Mutations in a minibinder for hypoxia up-regulated protein 1-like isoform X1 of Oscarella lobularis

Target sequence: MDATRKEYEEKLKTLKALCRPVFVRAKERSVLPQAISDLKKSLNLSIAFHRKVSYLSEYEQMYTDVEFTKLIEVKNETKDWLNDAEIRHNATTPKDDPVVTVSDVHEKGTKLDREVMYLSN

Starting binder sequence: MSKIKLTKEEIKEYAEDFEEAVKEFFKIYPFDNITDALKVVAQALKELFGPDDKEAAKEFGEYWLENSDFFNEKDRKIGKKIFKEVFDEEDN

Folding the sequences together gives this model.
């Protein structure tokens, strides 16, 4: 192995490690608006689903009280979390460490979508 | 997949933090040759942004070269050439 190439690769690795925190923050802040928008869409669909099921006749109702209550709990929890998360995020600047991550938003969305999908089957 | 999109104000702020990281890097690895040093910096930016965000990396790097206190005018001209070469290089 060429000693010059090995030295180059060590320097490159070291510089990337020093810089990575900057660009992790940059990426999180750049991607977060779309992730929040996607969660808002999922939340709106769950609200619309809840409303439709609430108007079904007794013989059309296919869900137990437990299943329906669980959806409502997750829906309301997600809405409250998102409202709080947006307030916390909007109080930050690009130099601040993230207080809301894309992973956090995706986790909430997955939990909500799973509840809607369960009742749709 | 969402791509990185930075505003001018965001680039300015992140470039300040990047400048501090580069200063620390050169304390660890003092350079004799500005061309070789800037090749490492350009390649690091390219890899940190990733292949999907190559244009964002170019915009950020151009801002840093123009606005860094680290460089005199000769070094900026060398850096612009090096950054263009590194970012235009295709990996097969």
């Amino acid at each position: 192995m060429d000693a010059t190439r090995k030295e180059y690769e060590e320097k490159l690795k070291t510089l990337k490690a020093l810089c990575r925190p900057v660009f992790v923050r940059a990426k999180e802040r750049s991607v977060l608006p779309q992730a929040i928008s996607d969660l808002k869409k999922s939340l709106n669909l769950s609200i619309a689903f809840h409303r439709k099921v609430s108007y079904l006749s007794e013989y059309e109702q296919m869900y137990t009280d437990v299943e329906f209550t669980k959806l409502i709990e997750v829906k309301n929890e997600t809405k409250d979390w998102l409202n709080d998360a947006e307030i916390r995020h909007n109080a930050t600047t690009p130099k601040d460490d993230p207080v809301v991550t894309v992973s956090d938003v995706h986790e909430k969305g997955t939990k909500l979508d799973r509840e809607v999908m369960y009742l749709s089957n | 997949m969402s791509k990185i999109k930075l505003t001018k104000e965001e680039i300015k702020e992140y470039a300040e933090d990047f400048e501090e990281a580069v200063k620390e890097f050169f304390k660890i690895y003092p350079f004799d040759n500005i061309t070789d040093a800037l090749k490492v910096v350009a390649q690091a930016l390219k890899e940190l942004f990733g292949p999907d965000d190559k244009e964002a990396a170019k915009e950020f790097g151009e801002y840093w070269l123009e606005n860094s206190d680290f460089f005199n005018e000769k070094d900026r001209k060398i850096g612009k050439k090096i950054f263009k070469e590194v970012f235009d290089e295709e990996d097969n």

All structures and binding outcomes described here are computed predictions, not measurements.

1. If the binder takes aspartate in place of Glu13 and leucine in place of Phe49, binding is predicted to stay flat. The shorter acid rests against target Lys95 instead of Pro94, while leucine still meets target Phe23, suggesting that this contact needs no aromatic partner. The starting design remains the incumbent, the best so far and the basis for the next variant.

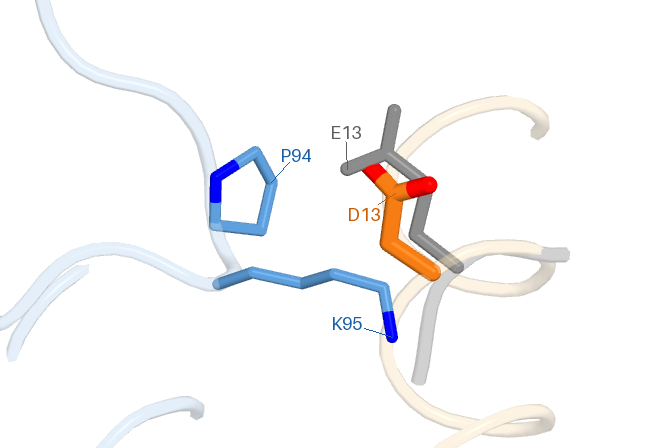
Aspartate in place of binder Glu13 near target Pro94 and Lys95, with the old side chain gray, the new one orange and target residues blue. Throughout, dashed lines are the polar contacts of just the one model drawn; some don't hold up in repeat predictions, and the text doesn't count them.

2. With tryptophan in place of Glu16 and isoleucine in place of both Phe25 and Phe60, the modelled interaction loses much of the incumbent's strength. No reliable bound arrangement emerges. In the incumbent, Glu16 forms a salt bridge with target Lys95, Phe25 covers target Lys11, Thr14 and Leu15, and Phe60 meets target Phe23. Losing the charge or either ring could be responsible, and all three mutations are dropped.

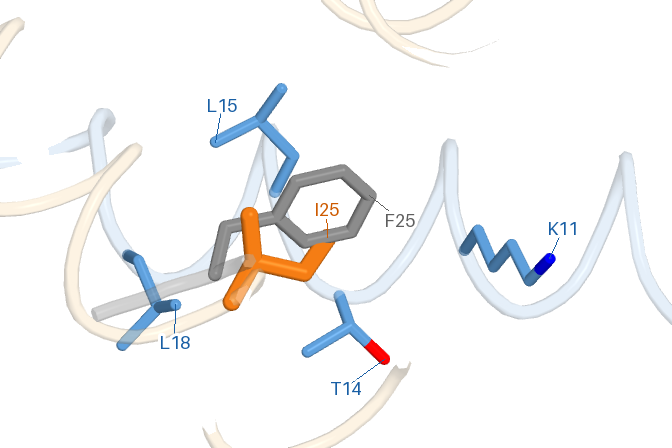
Isoleucine in place of binder Phe25, with target Lys11, Thr14, Leu15 and Leu18.

3. For alanine in place of Glu10 and proline in place of Phe25, the model expects binding to fall sharply. It cannot place the variant with confidence. Binder Glu10 only grazes target Arg29 and Pro94, so proline is the likelier cause: it removes a well-packed ring and deprives the first helix of a backbone hydrogen bond. Neither mutation is kept.

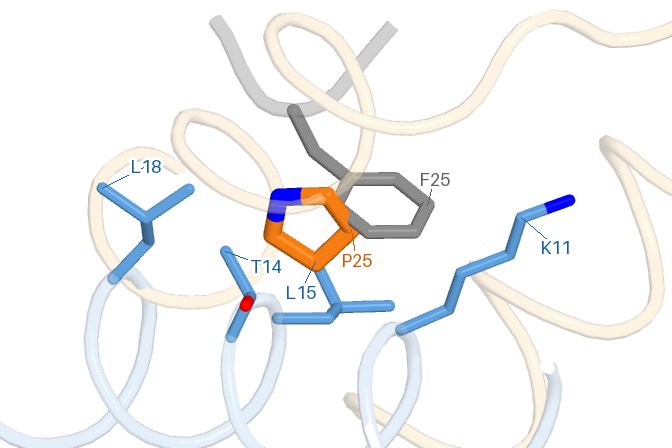
Proline in place of binder Phe25, overlaid on the earlier design's pose, with target Lys11, Thr14, Leu15 and Leu18.

4. The predicted outcome for arginine in place of Leu6 and glutamine in place of Glu47 is a large loss against the incumbent. The variant has no dependable pose and is set aside. Glutamine cannot keep the salt bridge from Glu47 to target Lys16, while arginine puts a charge in a loop position that only brushes target Ala26. This variant alone cannot separate the two effects.

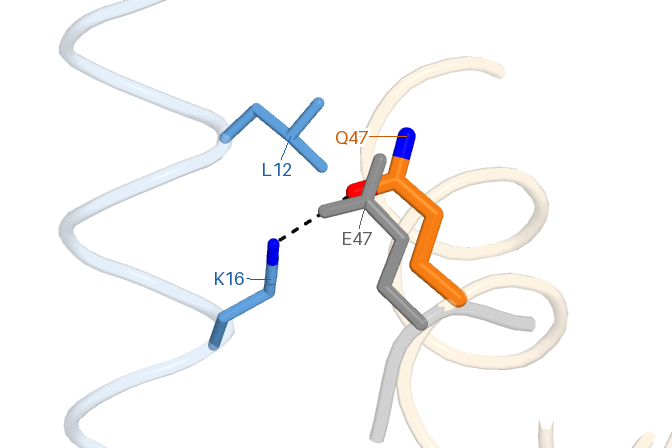
Glutamine in place of binder Glu47, with target Leu12 and Lys16.

5. The variant with asparagine in place of Lys3 and tyrosine in place of Phe49 is likely to bind about as well as the incumbent. Tyrosine keeps the contact with target Phe23, apparently with room for its hydroxyl. Asn3 skims target Ser30 and Val31, much as lysine skimmed Ser30, and binder Ser2 leaves target Val31. The incumbent stands.

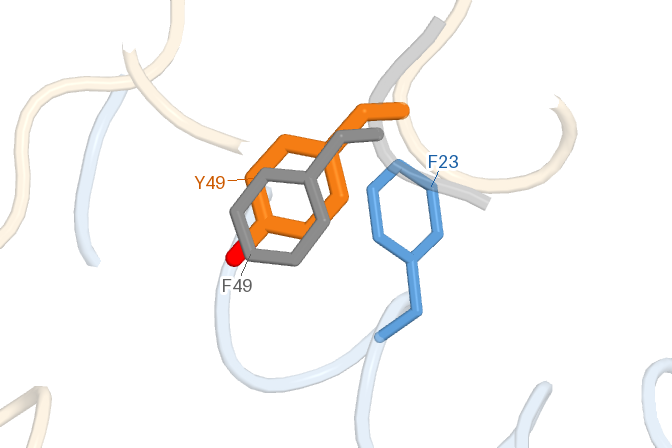
Tyrosine in place of binder Phe49, with target Phe23.

6. If the binder takes arginine in place of Lys5, isoleucine in place of Glu24 and lysine in place of Tyr29, computed binding stays level. Position 5 bonds to target Ser30 through its backbone, which arginine preserves. Ile24 still lies against target Leu18, and Lys29 against target Lys11 and Thr14. Binder Pro30 and Phe31 gain contact with target Lys11, and Val40 with target Leu12, without evident benefit. Nothing is carried forward.

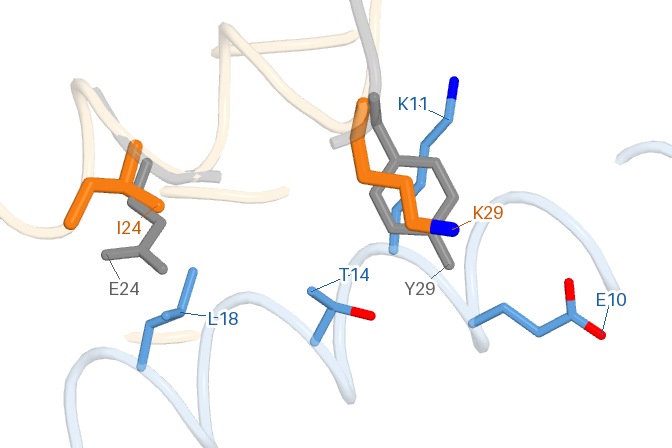
Lysine in place of binder Tyr29 and isoleucine in place of binder Glu24, with target Glu10, Lys11, Thr14 and Leu18.

7. With alanine in place of Glu13, proline in place of Val22 and alanine in place of Glu47, the predicted interaction is far weaker than the incumbent's. Its geometry is uncertain. The alanines remove side chains that reached target Pro94 and Lys16. Val22 hardly meets target Leu15, but a proline there could distort the binder's first helix. The incumbent is retained.

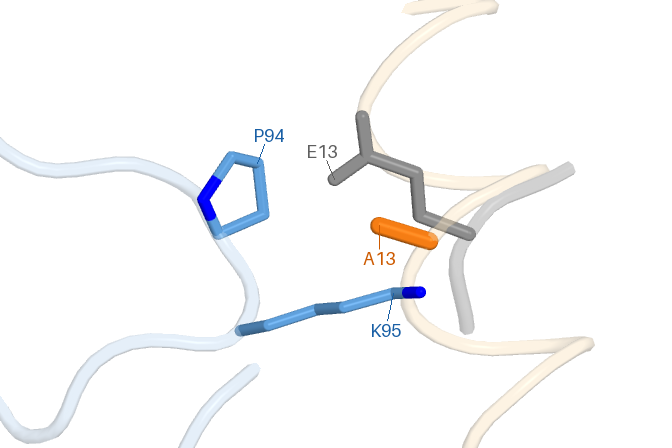
Alanine in place of binder Glu13, with target Pro94 and Lys95.

8. For phenylalanine in place of Leu6 and glutamine in place of Glu47, the model expects binding to rise. Gln47 stays against target Lys16, exchanging the salt bridge for a hydrogen bond, and binder Glu10 gains a salt bridge to target Arg29. Phe6, like leucine, only brushes target Ala26, so its contacts do not explain the gain, and neither mutation can claim it alone. Variant 4 differs only in having Arg6, which implicates arginine in that loss and suggests that this position prefers a nonpolar residue. The new variant becomes the incumbent.

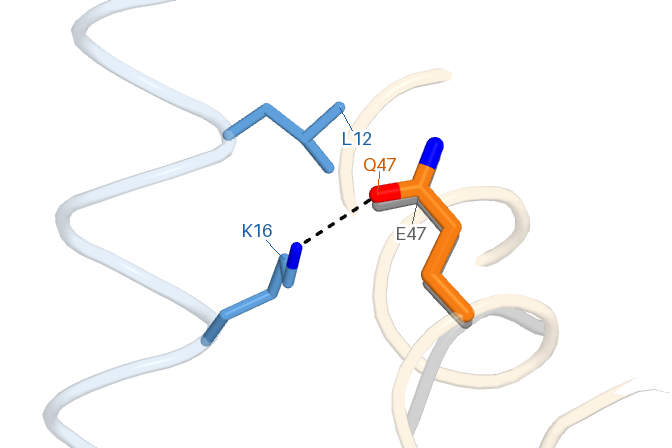
Glutamine in place of binder Glu47, with target Leu12 and Lys16.

9. The computed outcome for isoleucine in place of Glu13 and proline in place of Val22 is a heavy loss against the new incumbent. Glu13 lies against target Pro94 and Lys95, but the variant's own contacts cannot be trusted. The mutation shared with variant 7 is Pro22, strengthening the suspicion that the first helix must stay regular. Both mutations are discarded.

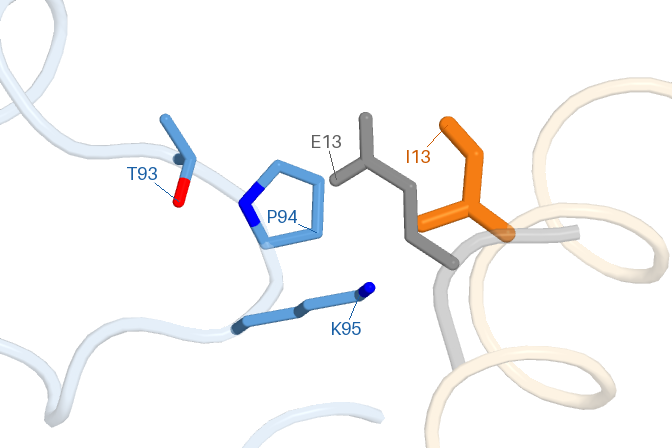
Isoleucine in place of binder Glu13, with target Thr93, Pro94 and Lys95.

10. The variant with tryptophan in place of Glu24, aspartate in place of Val40 and isoleucine in place of Ala44 is likely to bind far less avidly than the incumbent. No convincing complex is found. Val40 sits against target Tyr8, Lys11 and Leu12, where a carboxylate may be costly to bury. Isoleucine could crowd target Leu15, which Ala44 already touches, and tryptophan adds bulk beside target Leu18. Any of these might contribute, and none is kept.

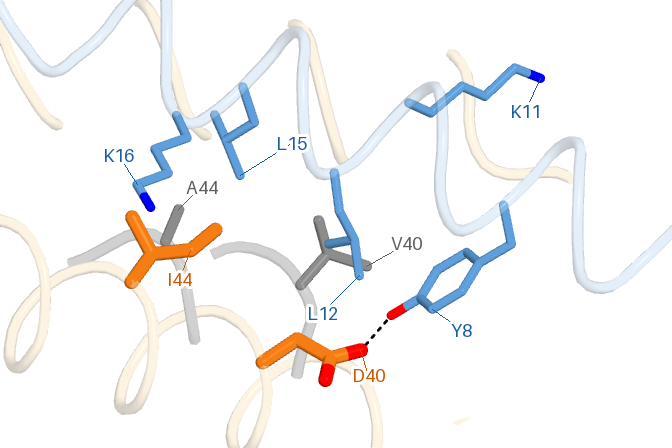
Aspartate in place of binder Val40 and isoleucine in place of binder Ala44, with target Tyr8, Lys11, Leu12, Leu15 and Lys16.

11. If the binder takes aspartate in place of Glu24 and isoleucine in place of Gln47, binding is expected to stay flat. The shorter Asp24 nearly loses touch with target Leu18. Ile47 gives up the hydrogen bond to target Lys16 but lies against both that residue and target Leu12, so nonpolar contact may substitute for the polar one. The incumbent is unchanged.

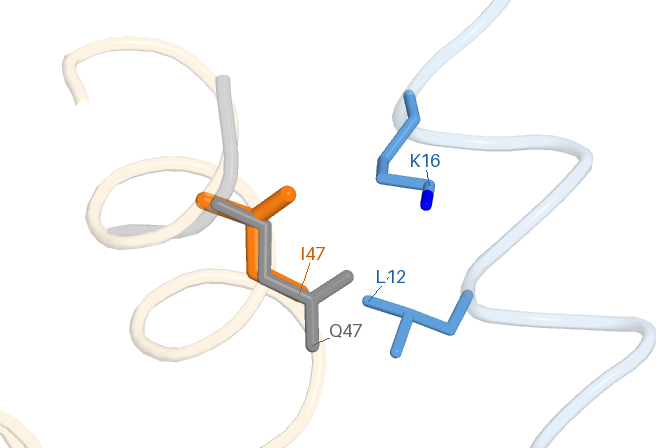
Isoleucine in place of binder Gln47, with target Leu12 and Lys16.

12. With valine in place of Ala21 and isoleucine in place of Leu45, the modelled interaction weakens greatly relative to the incumbent. The bound position is left in doubt. Ala21 nestles against target Leu18 and Cys19, and Leu45 against target Phe23. Both replacements branch next to the backbone, a shape that may fit these helical sites poorly, although their effects cannot be separated. The variant is dropped.

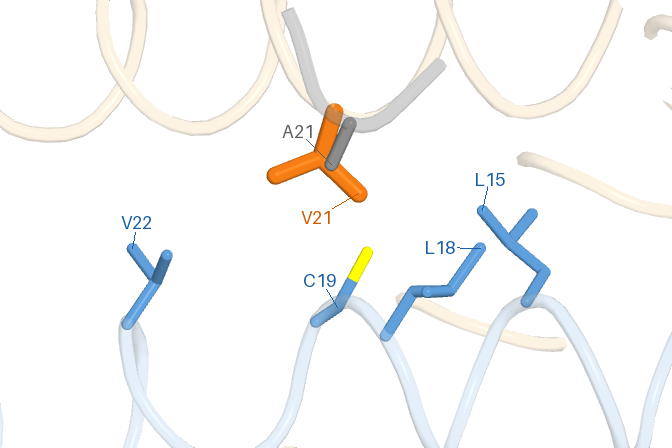
Valine in place of binder Ala21, with target Leu15, Leu18, Cys19 and Val22.

13. For valine in place of Glu13, histidine in place of Tyr29 and arginine in place of Gln43, the model expects binding to rise. Val13 keeps contact with target Pro94 and Lys95, and His29 with target Lys11 and Thr14. Gln43 lay on target Leu12, whereas the longer arginine lies along target Tyr8 and hydrogen bonds to it. Binder Phe31 also meets target Lys11, while binder Glu16 loses its salt bridge to target Lys95. The Tyr8 contact may help, but the credit belongs to the set, which is carried into the new incumbent.

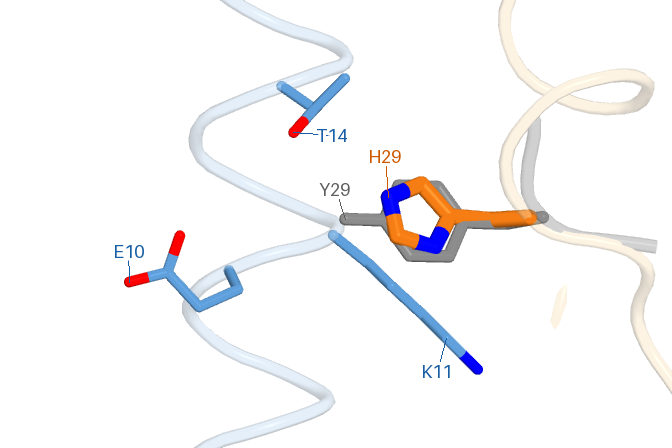
Histidine in place of binder Tyr29, with target Glu10, Lys11 and Thr14.

14. The predicted outcome for glutamate in place of Phe6, histidine in place of Phe49 and lysine in place of Asp53 is a large loss against the incumbent. No pose is credible. Asp53 forms a salt bridge with target Lys27, which lysine would be expected to repel. Histidine offers target Phe23 a more polar partner, and position 6 again carries a charge, as in variant 4. Each is a plausible cause, and the incumbent stays.

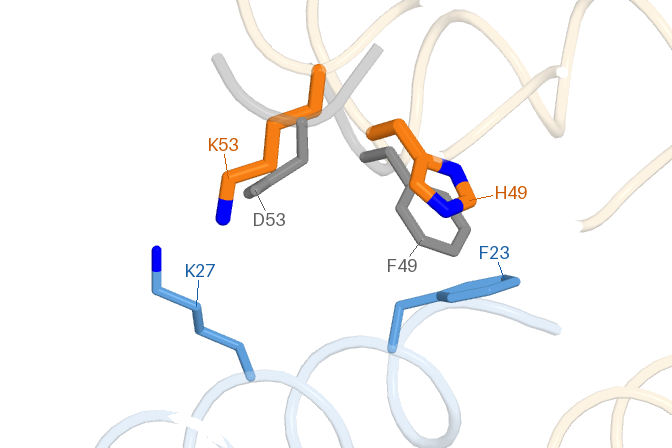
Histidine in place of binder Phe49 and lysine in place of binder Asp53, with target Phe23 and Lys27.

15. The variant with asparagine in place of Ala21 and aspartate in place of Gln47 is likely to bind about as well as the incumbent. Asn21 leaves target Cys19 but hydrogen bonds to the backbone of target Leu18, so size alone probably does not explain variant 12. Asp47 restores a salt bridge to target Lys16. Meanwhile binder Arg43 shifts from target Tyr8 to Leu12, and binder Glu24 leaves target Leu18. These changes may cancel, and the mutations are not adopted.

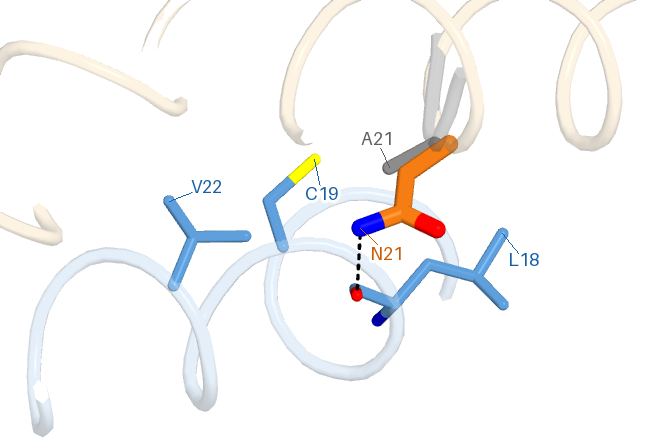
Asparagine in place of binder Ala21, with target Leu18, Cys19 and Val22.

16. If the binder takes tyrosine in place of Phe18 and asparagine in place of Arg43, predicted binding holds steady. Tyr18 keeps the ring contacts with target Cys19 and Phe23. Asn43 still hydrogen bonds to target Tyr8 without lying along it. Binder His29, Phe31 and Leu48 lose contact with target Thr14, Lys11 and Cys19, respectively, at no apparent net cost. The incumbent is kept.

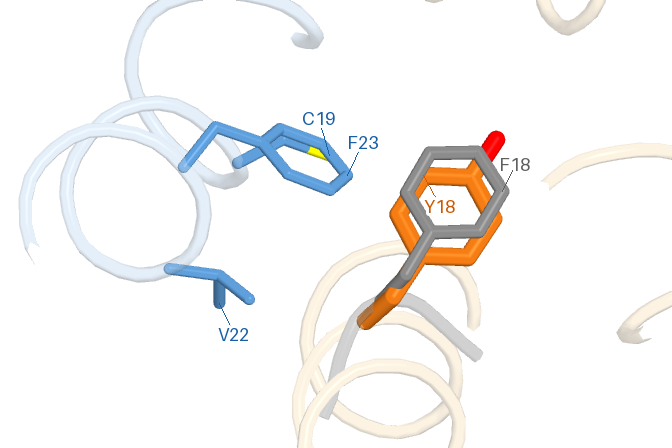
Tyrosine in place of binder Phe18, with target Cys19, Val22 and Phe23.

The best design overall is variant 13, which carries Phe6, Val13, His29, Arg43 and Gln47. Its interface is modelled with confidence, and it is predicted to bind better than the starting design.

Final binder sequence: MSKIKFTKEEIKVYAEDFEEAVKEFFKIHPFDNITDALKVVARALKQLFGPDDKEAAKEFGEYWLENSDFFNEKDRKIGKKIFKEVFDEEDN

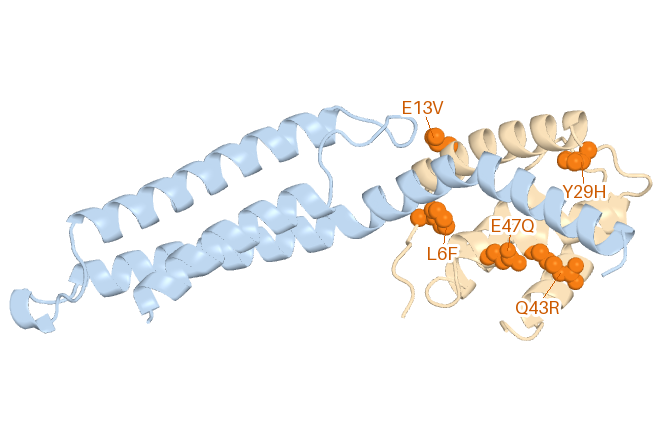
The final complex, with the target pale blue, the binder pale orange and side chains that differ from the start as orange spheres.

The predictions favor a binder whose first two helices cover the target's helical face with nonpolar side chains. Binder Phe18, Leu45, Leu48, Phe49 and Phe60 gather around target Phe23, with tyrosine tolerated at 18 and leucine or tyrosine at 49. Binder Phe25, Val41 and Ala44 cover target Leu15, Val40 meets target Tyr8 and Leu12, and Tyr14 meets target Val22, Ala26 and Pro94.

Around this core, the favored design sets acids against the target's basic residues: binder Glu10 against Arg29, Asp17 against Arg25 and Lys95, and Asp53 against Lys27. Binder position 43 can offer target Tyr8 a hydrogen bond, and position 47 accepts acidic, amide or aliphatic partners for target Lys16. Positions 13, 24 and 29 also allow some variety.

The predictions argue against proline in the binder's first helix and a charge at position 6. More tentatively, since these mutations came in groups, they disfavor losing the ring at 25, a charge at 40, a positive residue at 53, and branching next to the backbone at 21, 44 or 45.